The target is a DUF3710 domain-containing protein, with the sequence: MALFRRRRAAEAASAAPQDAEETSRADQREDHDAAERLEDEDLIGPWDVEEMPELGERLDLGAVRLPKRQGLQVRMELDKKTRRVVGVNVAVDGSALQVQAFAAPRSAGLWSALRGELTTQISKQGGSVDERTGPFGTELLARLPVRLPDGRSGHRPARFLGADGPRWFLRGVLTGKAAVDAEAGATMEALFGDIVVVRGSDPRPPRDLLPLHLPGKRAVPSDGGTPQIELPPRGPEISEVR

The starting minibinder has the sequence: SSRVIFHMPDYGRLDTVIDDNGNVYAEFYPAEGVSESESEEIKKDPEFLIMLYDILDSVRNNARQMQ

Co-folded model of the target and the binder:
Amino acid sequence: MALFRRRRAAEAASAAPQDAEETSRADQREDHDAAERLEDEDLIGPWDVEEMPELGERLDLGAVRLPKRQGLQVRMELDKKTRRVVGVNVAVDGSALQVQAFAAPRSAGLWSALRGELTTQISKQGGSVDERTGPFGTELLARLPVRLPDGRSGHRPARFLGADGPRWFLRGVLTGKAAVDAEAGATMEALFGDIVVVRGSDPRPPRDLLPLHLPGKRAVPSDGGTPQIELPPRGPEISEVR
Amino acid sequence: SSRVIFHMPDYGRLDTVIDDNGNVYAEFYPAEGVSESESEEIKKDPEFLIMLYDILDSVRNNARQMQ
């Protein structure tokens, strides 16, 4: 748990250099304990469910608990065969955030290695990538190669956010206004930081996508049979495009 | 109110809304290039109906929990 805690960036500090003399005693062990207590007040998300077990104002998608916000449009991609949620995108005011959660090793994060692989992949496709320090640590500023509507090649800005947690990794891809505008970026960063990840105990290979489900789903025991299907009511609750 | 959009692969998308009273509304939009007659066949497809009901049950359960 504590291996993957994140702290709010300190205010730009003209703080005097810290005393080197204080590092030679058992203070390092006590400083570790004191820092652990202070970390609870300064910690930022995205969170592990053990840090934030209450669902609160979040959609429960299984491995991801997605914050609710006014004006937020949530888009879910379903797998045709399994009907599981395989993709989650959120959009607001010309910004978009794609969210994916992955299994990770117990004692190591994934983001450092994945950053290198993404940089190489994007560069090979004709894009470019810069690294910078963001609110969750190192992020990628990318110019992704895209096909424009008129058929010409172009580039689109994107920010790749990554957060390592205990046995999980959460990736966010910001596009639209949030990729270039600081205010729109901060709004989507706050959304990403309010995500709670539920790793669960099931064994999974590192880099596998963690399982998602439809919001508000209840586990219905399936004794290997087909779920009971109730046809939708023919009424205003189910409107169909003609 | 709450808006969630589900992409139903090969069929289209389902736009859902939970209003402030907890009522659930849904509207289906067929994928691009799907004709009106193809859309009527989709609405009779058992696999479409299974997916649709899974989504609607989920949205209704979510609406009840929030009310």

All structures and binding outcomes described here are computational predictions, not laboratory measurements.

What M51W is predicted to do to binding is strengthen it. In the binder's second helix, methionine rests against target L78, K80 and R83, and tryptophan keeps these partners while reaching target D79. Binder R3 gains a backbone hydrogen bond with target V74 and binder F6 meets target L78, although binder I50 and D54 let go of target R83. The broad indole probably covers this patch more fully. This mutant becomes the incumbent, the design on which further replacements are made.

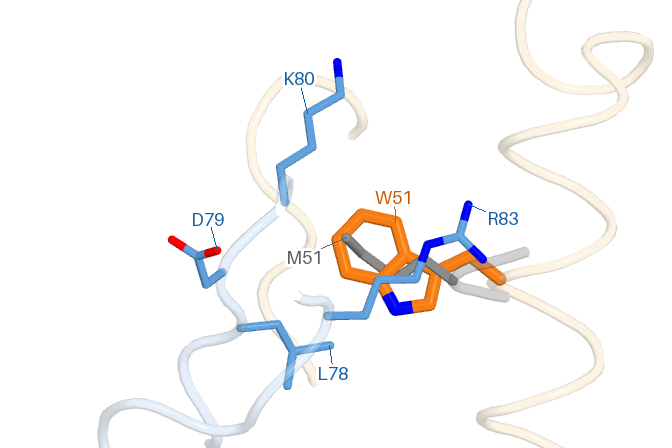
M51W beside target L78, D79, K80 and R83, with the old side chain gray, the new one orange and target residues blue. These views use one predicted model apiece and draw its polar contacts as dashes; the discussion ignores those that don't recur across predictions.

The binder carrying D57E roughly matches the incumbent in predicted binding. Aspartate in the second helix forms a salt bridge with target K217, whereas the longer glutamate finds no lasting partner and the pose shifts. That bridge appears dispensable here, and the incumbent stays.

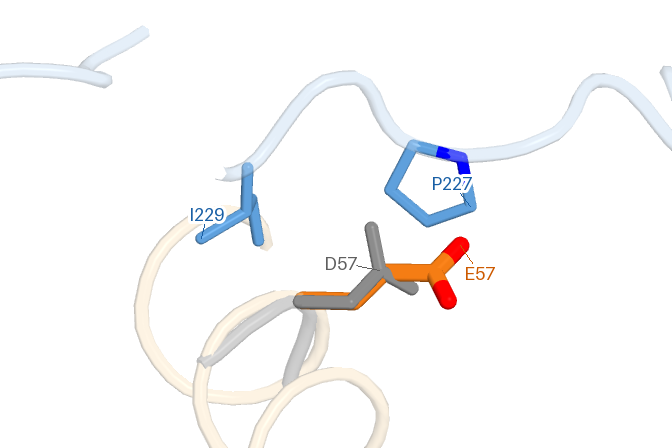
D57E near target P227 and I229, with the old binder laid onto the new pose.

If the binder takes on V4F + W51F + S58E, its engagement with the target will likely be severely impaired. In the incumbent, first-strand V4 lies against target V74 and M76, W51 covers the patch around target L78, and helical S58 hydrogen-bonds to the backbone of target P215. The mutant cannot be placed reliably. Crowding or a poorly accommodated charge may contribute, but no single replacement can be blamed, and none is kept.

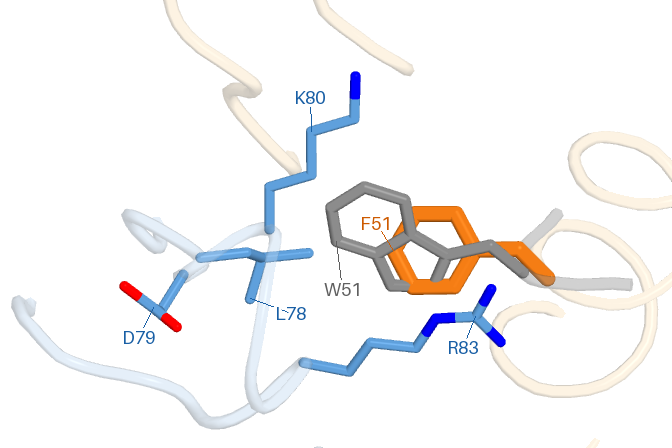
W51F laid onto the earlier pose, beside target L78, D79, K80 and R83.

In brief, the prediction for E47V is much worse. Glutamate in the second helix pairs with target R83, and with valine no dependable pose emerges. Valine removes the charge and is also less suited to a helix, so both the interface and the fold could suffer. The incumbent keeps E47.

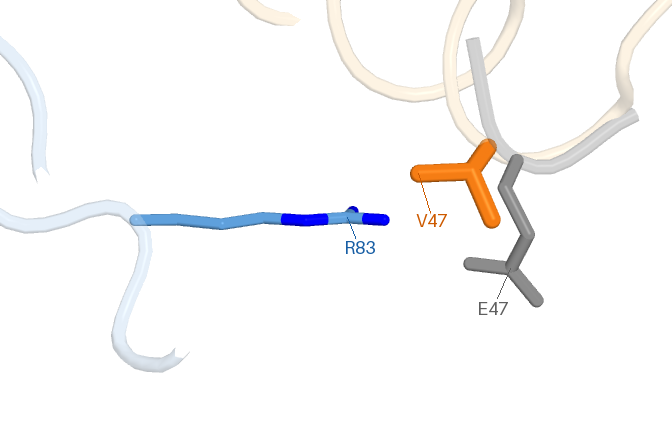
E47V laid onto the earlier pose, beside target R83.

Once Y11W is in the sequence, affinity is expected to be far lower. Tyrosine in the binder's second strand leans on target K80, while the tryptophan mutant has no well-defined binding mode. The larger ring may not fit, though the contacts do not establish this. Y11 stays.

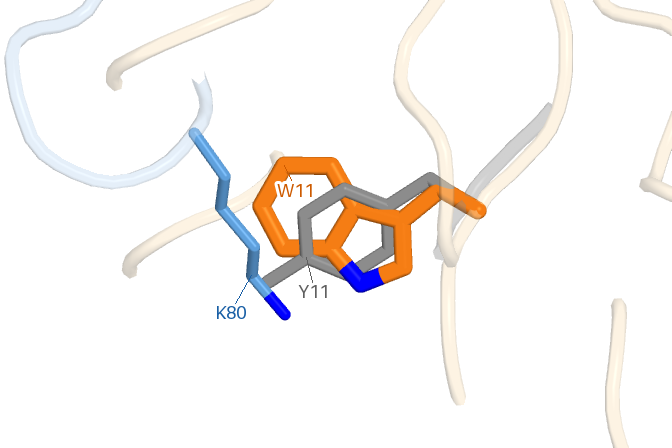
Y11W laid onto the earlier pose, beside target K80.

If V4I + W51F + S58F is made, the binder is predicted to bind the target worse. It adopts a different pose. Binder position 4 leaves target V74 and M76 and only grazes R69 and L72; position 51 moves from the target's L78 patch to L59 and P215; and position 58 trades its hydrogen bond to target P215 for packing against K68 and R69. The new contacts apparently do not repay the loss of the old arrangement, and the incumbent stands.

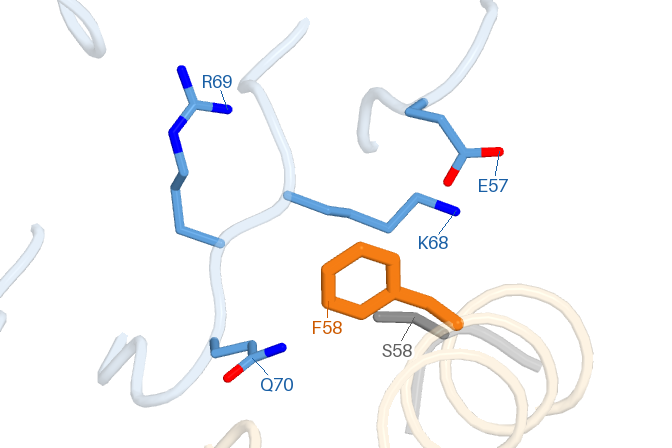
S58F near target E57, K68, R69 and Q70, with the old binder laid onto the new pose.

What R13D does to computed binding is strengthen it greatly. Arginine in the second strand has no stable partner, whereas aspartate forms a salt bridge with target R75, which also gains a hydrogen bond from binder H7. The charge reversal plausibly turns repulsion into attraction, outweighing the lost packing of binder I55 on target L214 and binder M66 on target K68. The incumbent now carries R13D + M51W.

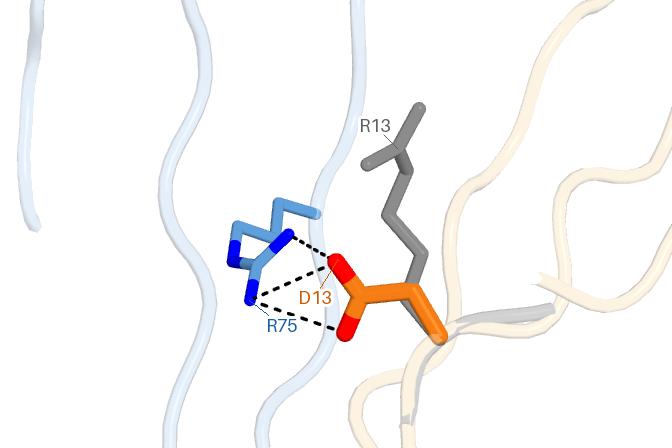
R13D beside target R75, with the old binder laid onto the new pose.

The mutant carrying I5H + D10I + E47S falls far short of the incumbent in predicted binding. Binder I5 normally pairs its backbone with target V74 and M76 and lays its side chain on target R75, while loop residue D10 and helical E47 form salt bridges with target K80 and R83, respectively. No trustworthy pose remains. Removing both acids while altering the pairing strand may explain this, but the effects cannot be separated. The mutant is set aside.

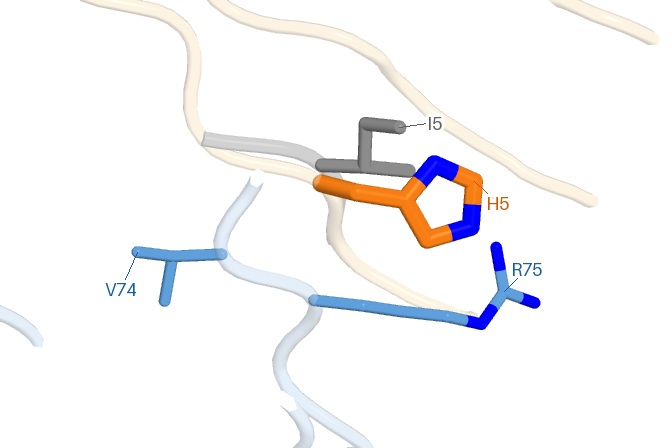
I5H laid onto the earlier pose, beside target V74 and R75.

If the binder takes on D13E + V59I + N62I, its engagement will likely be about preserved. E13 retains the salt bridge with target R75, suggesting that charge matters more than length there. In the second helix, position 59 loses a glancing contact with target P215, while I62 keeps its own and adds target L59. Neighbouring binder N61 loses its hydrogen bond to target G216. Gains and losses seem to cancel, and the incumbent is unchanged.

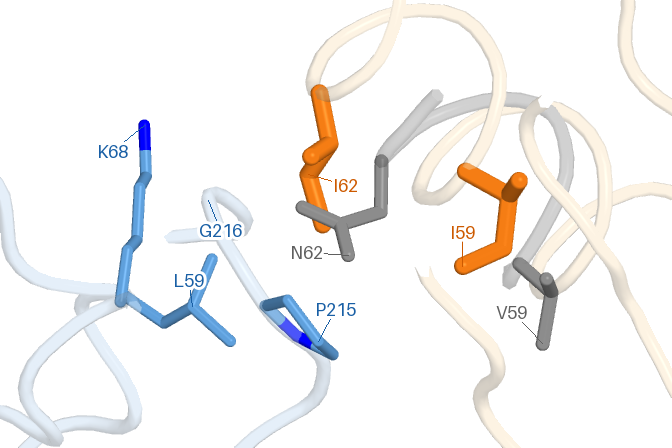
V59I + N62I near target L59, K68, P215 and G216.

In a word, the predicted effect of W51M is worse. Restoring methionine gives up target D79, and binder F6 loses target L78, although binder I50 and D54 settle against target R83 again. This mirrors M51W and supports the inference that the larger side chain serves this patch better. The incumbent retains W51.

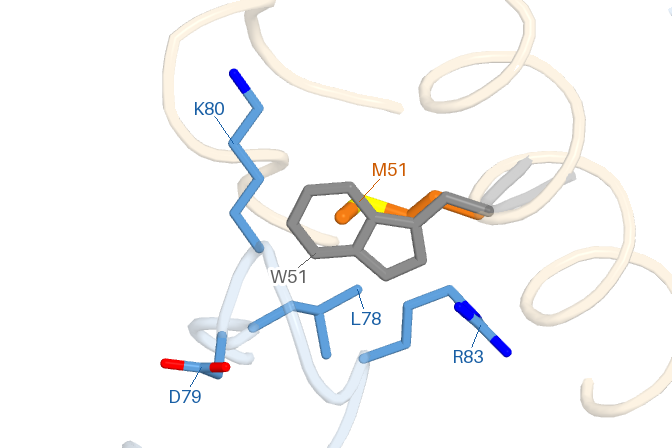
W51M beside target L78, D79, K80 and R83, with the old binder laid onto the new pose.

Once S2L + V4Q + W51M is in the sequence, affinity is predicted to be higher. Near the start of the first strand, serine has no persistent contact, but leucine reaches the hydrophobic target residues L59 and L72. The pose shifts, and binder R3 adds a backbone hydrogen bond with target L72. Q4 keeps target M76 but loses V74, and M51 again gives up target D79. Since W51M alone is unfavorable, the new packing and longer strand pairing are a plausible source of the gain, although S2L is not tested alone. All three replacements join R13D in the incumbent.

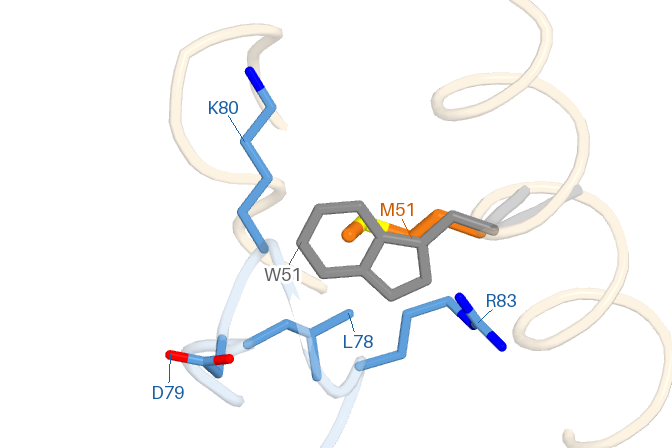
W51M within the combined mutant, beside target L78, D79, K80 and R83, with the old binder laid onto the new pose.

If Y25I + E47W + I50R is made, the binder is expected to bind far worse. Third-strand Y25 touches target S239 and helical I50 touches target R83, while E47 has no steady partner in this incumbent. The mutant yields no reliable complex. R50 might repel target R83, and the other replacements might disturb packing, but their shares are unknown. None is carried forward.

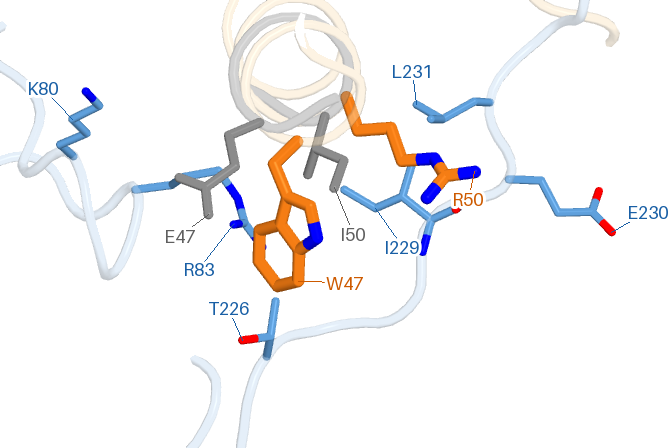
E47W + I50R laid onto the earlier pose, near target K80, R83, T226, I229, E230 and L231.

What H7Q + I50S + D54K does to modelled binding is weaken it. Q7 preserves the first strand's backbone bonds to target M76 and L78 and adds a hydrogen bond to target R75. S50 swaps packing on target R83 for a hydrogen bond. In the same helix, K54 forfeits salt bridges with target R83 and K217 and brings a positive charge close to R83, and the pose shifts. Repulsion is a likely contributor, though it is not isolated. The incumbent stays.

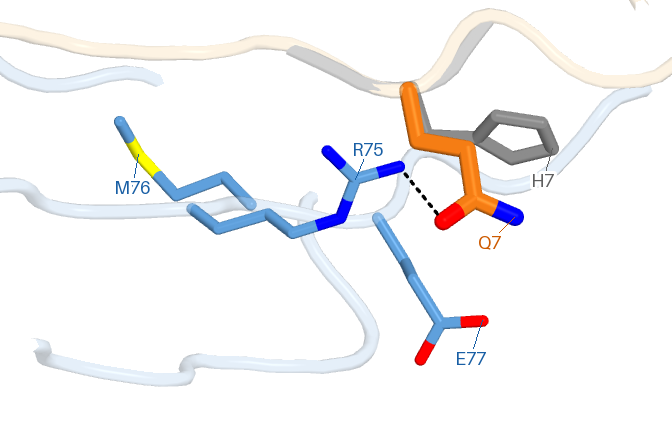
H7Q beside target R75, M76 and E77.

The binder carrying R60H is about level with the incumbent in computed binding. Arginine in the second helix makes no sustained contact, while histidine nestles against target P236, E237 and I238 and hydrogen-bonds to the E237 backbone. The contacts do not explain why this brings no benefit. R60 is retained.

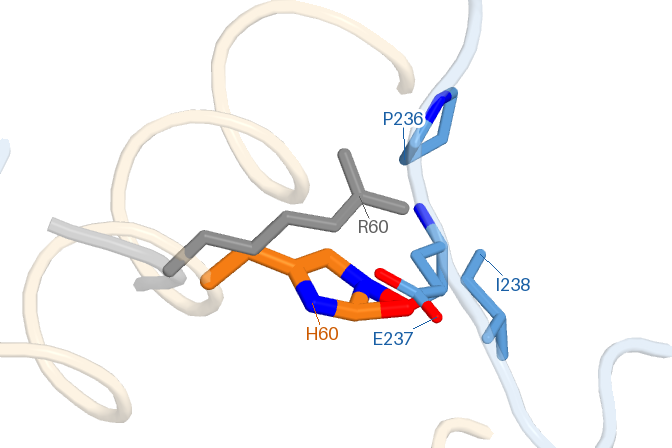
R60H beside target P236, E237 and I238.

If the binder takes on F6K, its engagement will likely be badly impaired. Phenylalanine in the first strand sits against target M76 and L214, and the lysine mutant has no credible pose. Putting a charge in place of an aromatic ring at this nonpolar site is probably costly. The incumbent keeps F6.

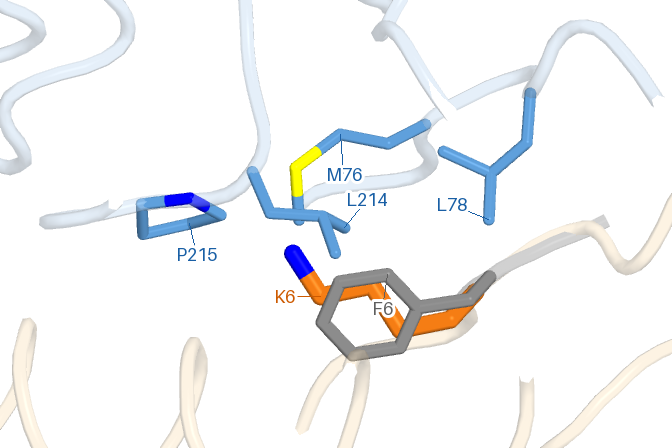
F6K laid onto the earlier pose, near target M76, L78, L214 and P215.

Summed up briefly, I55Y is predicted to be far worse. Both isoleucine and tyrosine reach target L78 and L214 from the second helix. With tyrosine, binder F6 and H7 gain contacts, but binder L2, I50 and M51 lose target L59, R83 and L78, respectively. The bulkier, more polar ring may unsettle the surrounding packing, though the contacts only partly explain so large a drop. I55 stays.

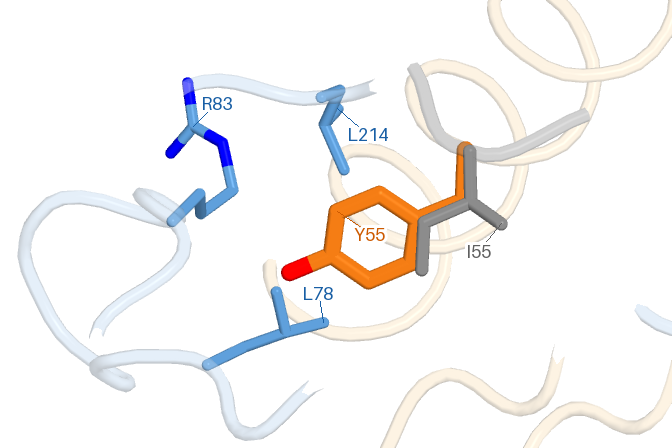
I55Y near target L78, R83 and L214.

Once Q4M is in the sequence, predicted affinity is essentially unchanged. Methionine keeps the first strand's contact with target M76 and adds target L59, while binder N62 moves its hydrogen bond from target K68 to the backbone of target P215. Extra hydrophobic contact here seems to offer little, and Q4 is kept.

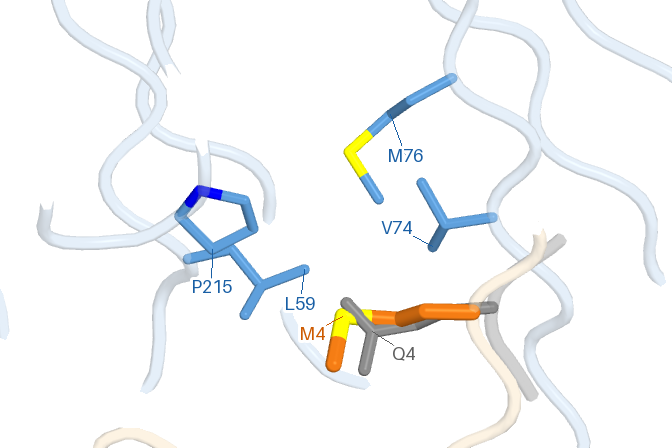
Q4M near target L59, V74, M76 and P215.

The best design overall carries S2L + V4Q + R13D, ranks far above the start in predicted binding and has a confidently modelled interface. Its sequence is: SLRQIFHMPDYGDLDTVIDDNGNVYAEFYPAEGVSESESEEIKKDPEFLIMLYDILDSVRNNARQMQ

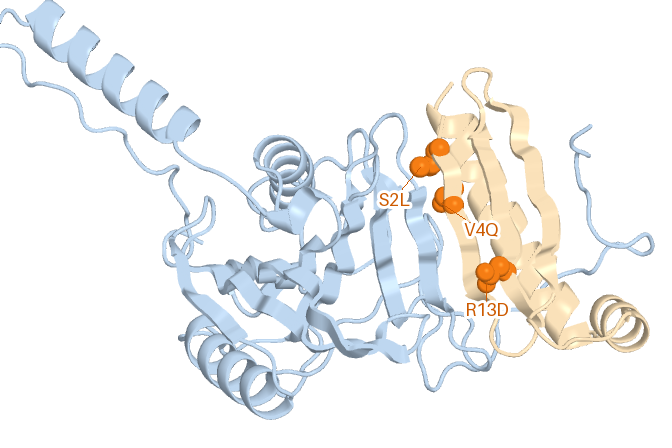
The final complex, with the target pale blue, the binder pale orange and side chains that differ from the start as orange spheres.

The predictions favor a binder whose first strand pairs through the backbone of positions 3, 5 and 7 with target L72, V74, M76 and L78. Hydrophobic side chains support this pairing: L2 against target L59 and L72, F6 against target M76 and L214, and I55 against target L78 and L214. At binder position 51, tryptophan beats methionine when compared directly, although the best design has methionine and W51 is untested alongside L2 and Q4. Position 4 accepts glutamine or methionine about equally.

Around this core, the predictions favor acids facing the target's basic residues, most clearly at binder position 13 opposite target R75, where aspartate or glutamate appears to serve. E47 and Y11 are worth keeping, as are D10 near target K80 and D54 near target R83 and K217, although evidence for the latter pair comes from combined replacements. They disfavor lysine at binder position 6, tryptophan at 11, valine at 47, tyrosine at 55 and, less certainly, positive charge near target R83. Added contacts alone, as at position 60, do not ensure better predicted binding.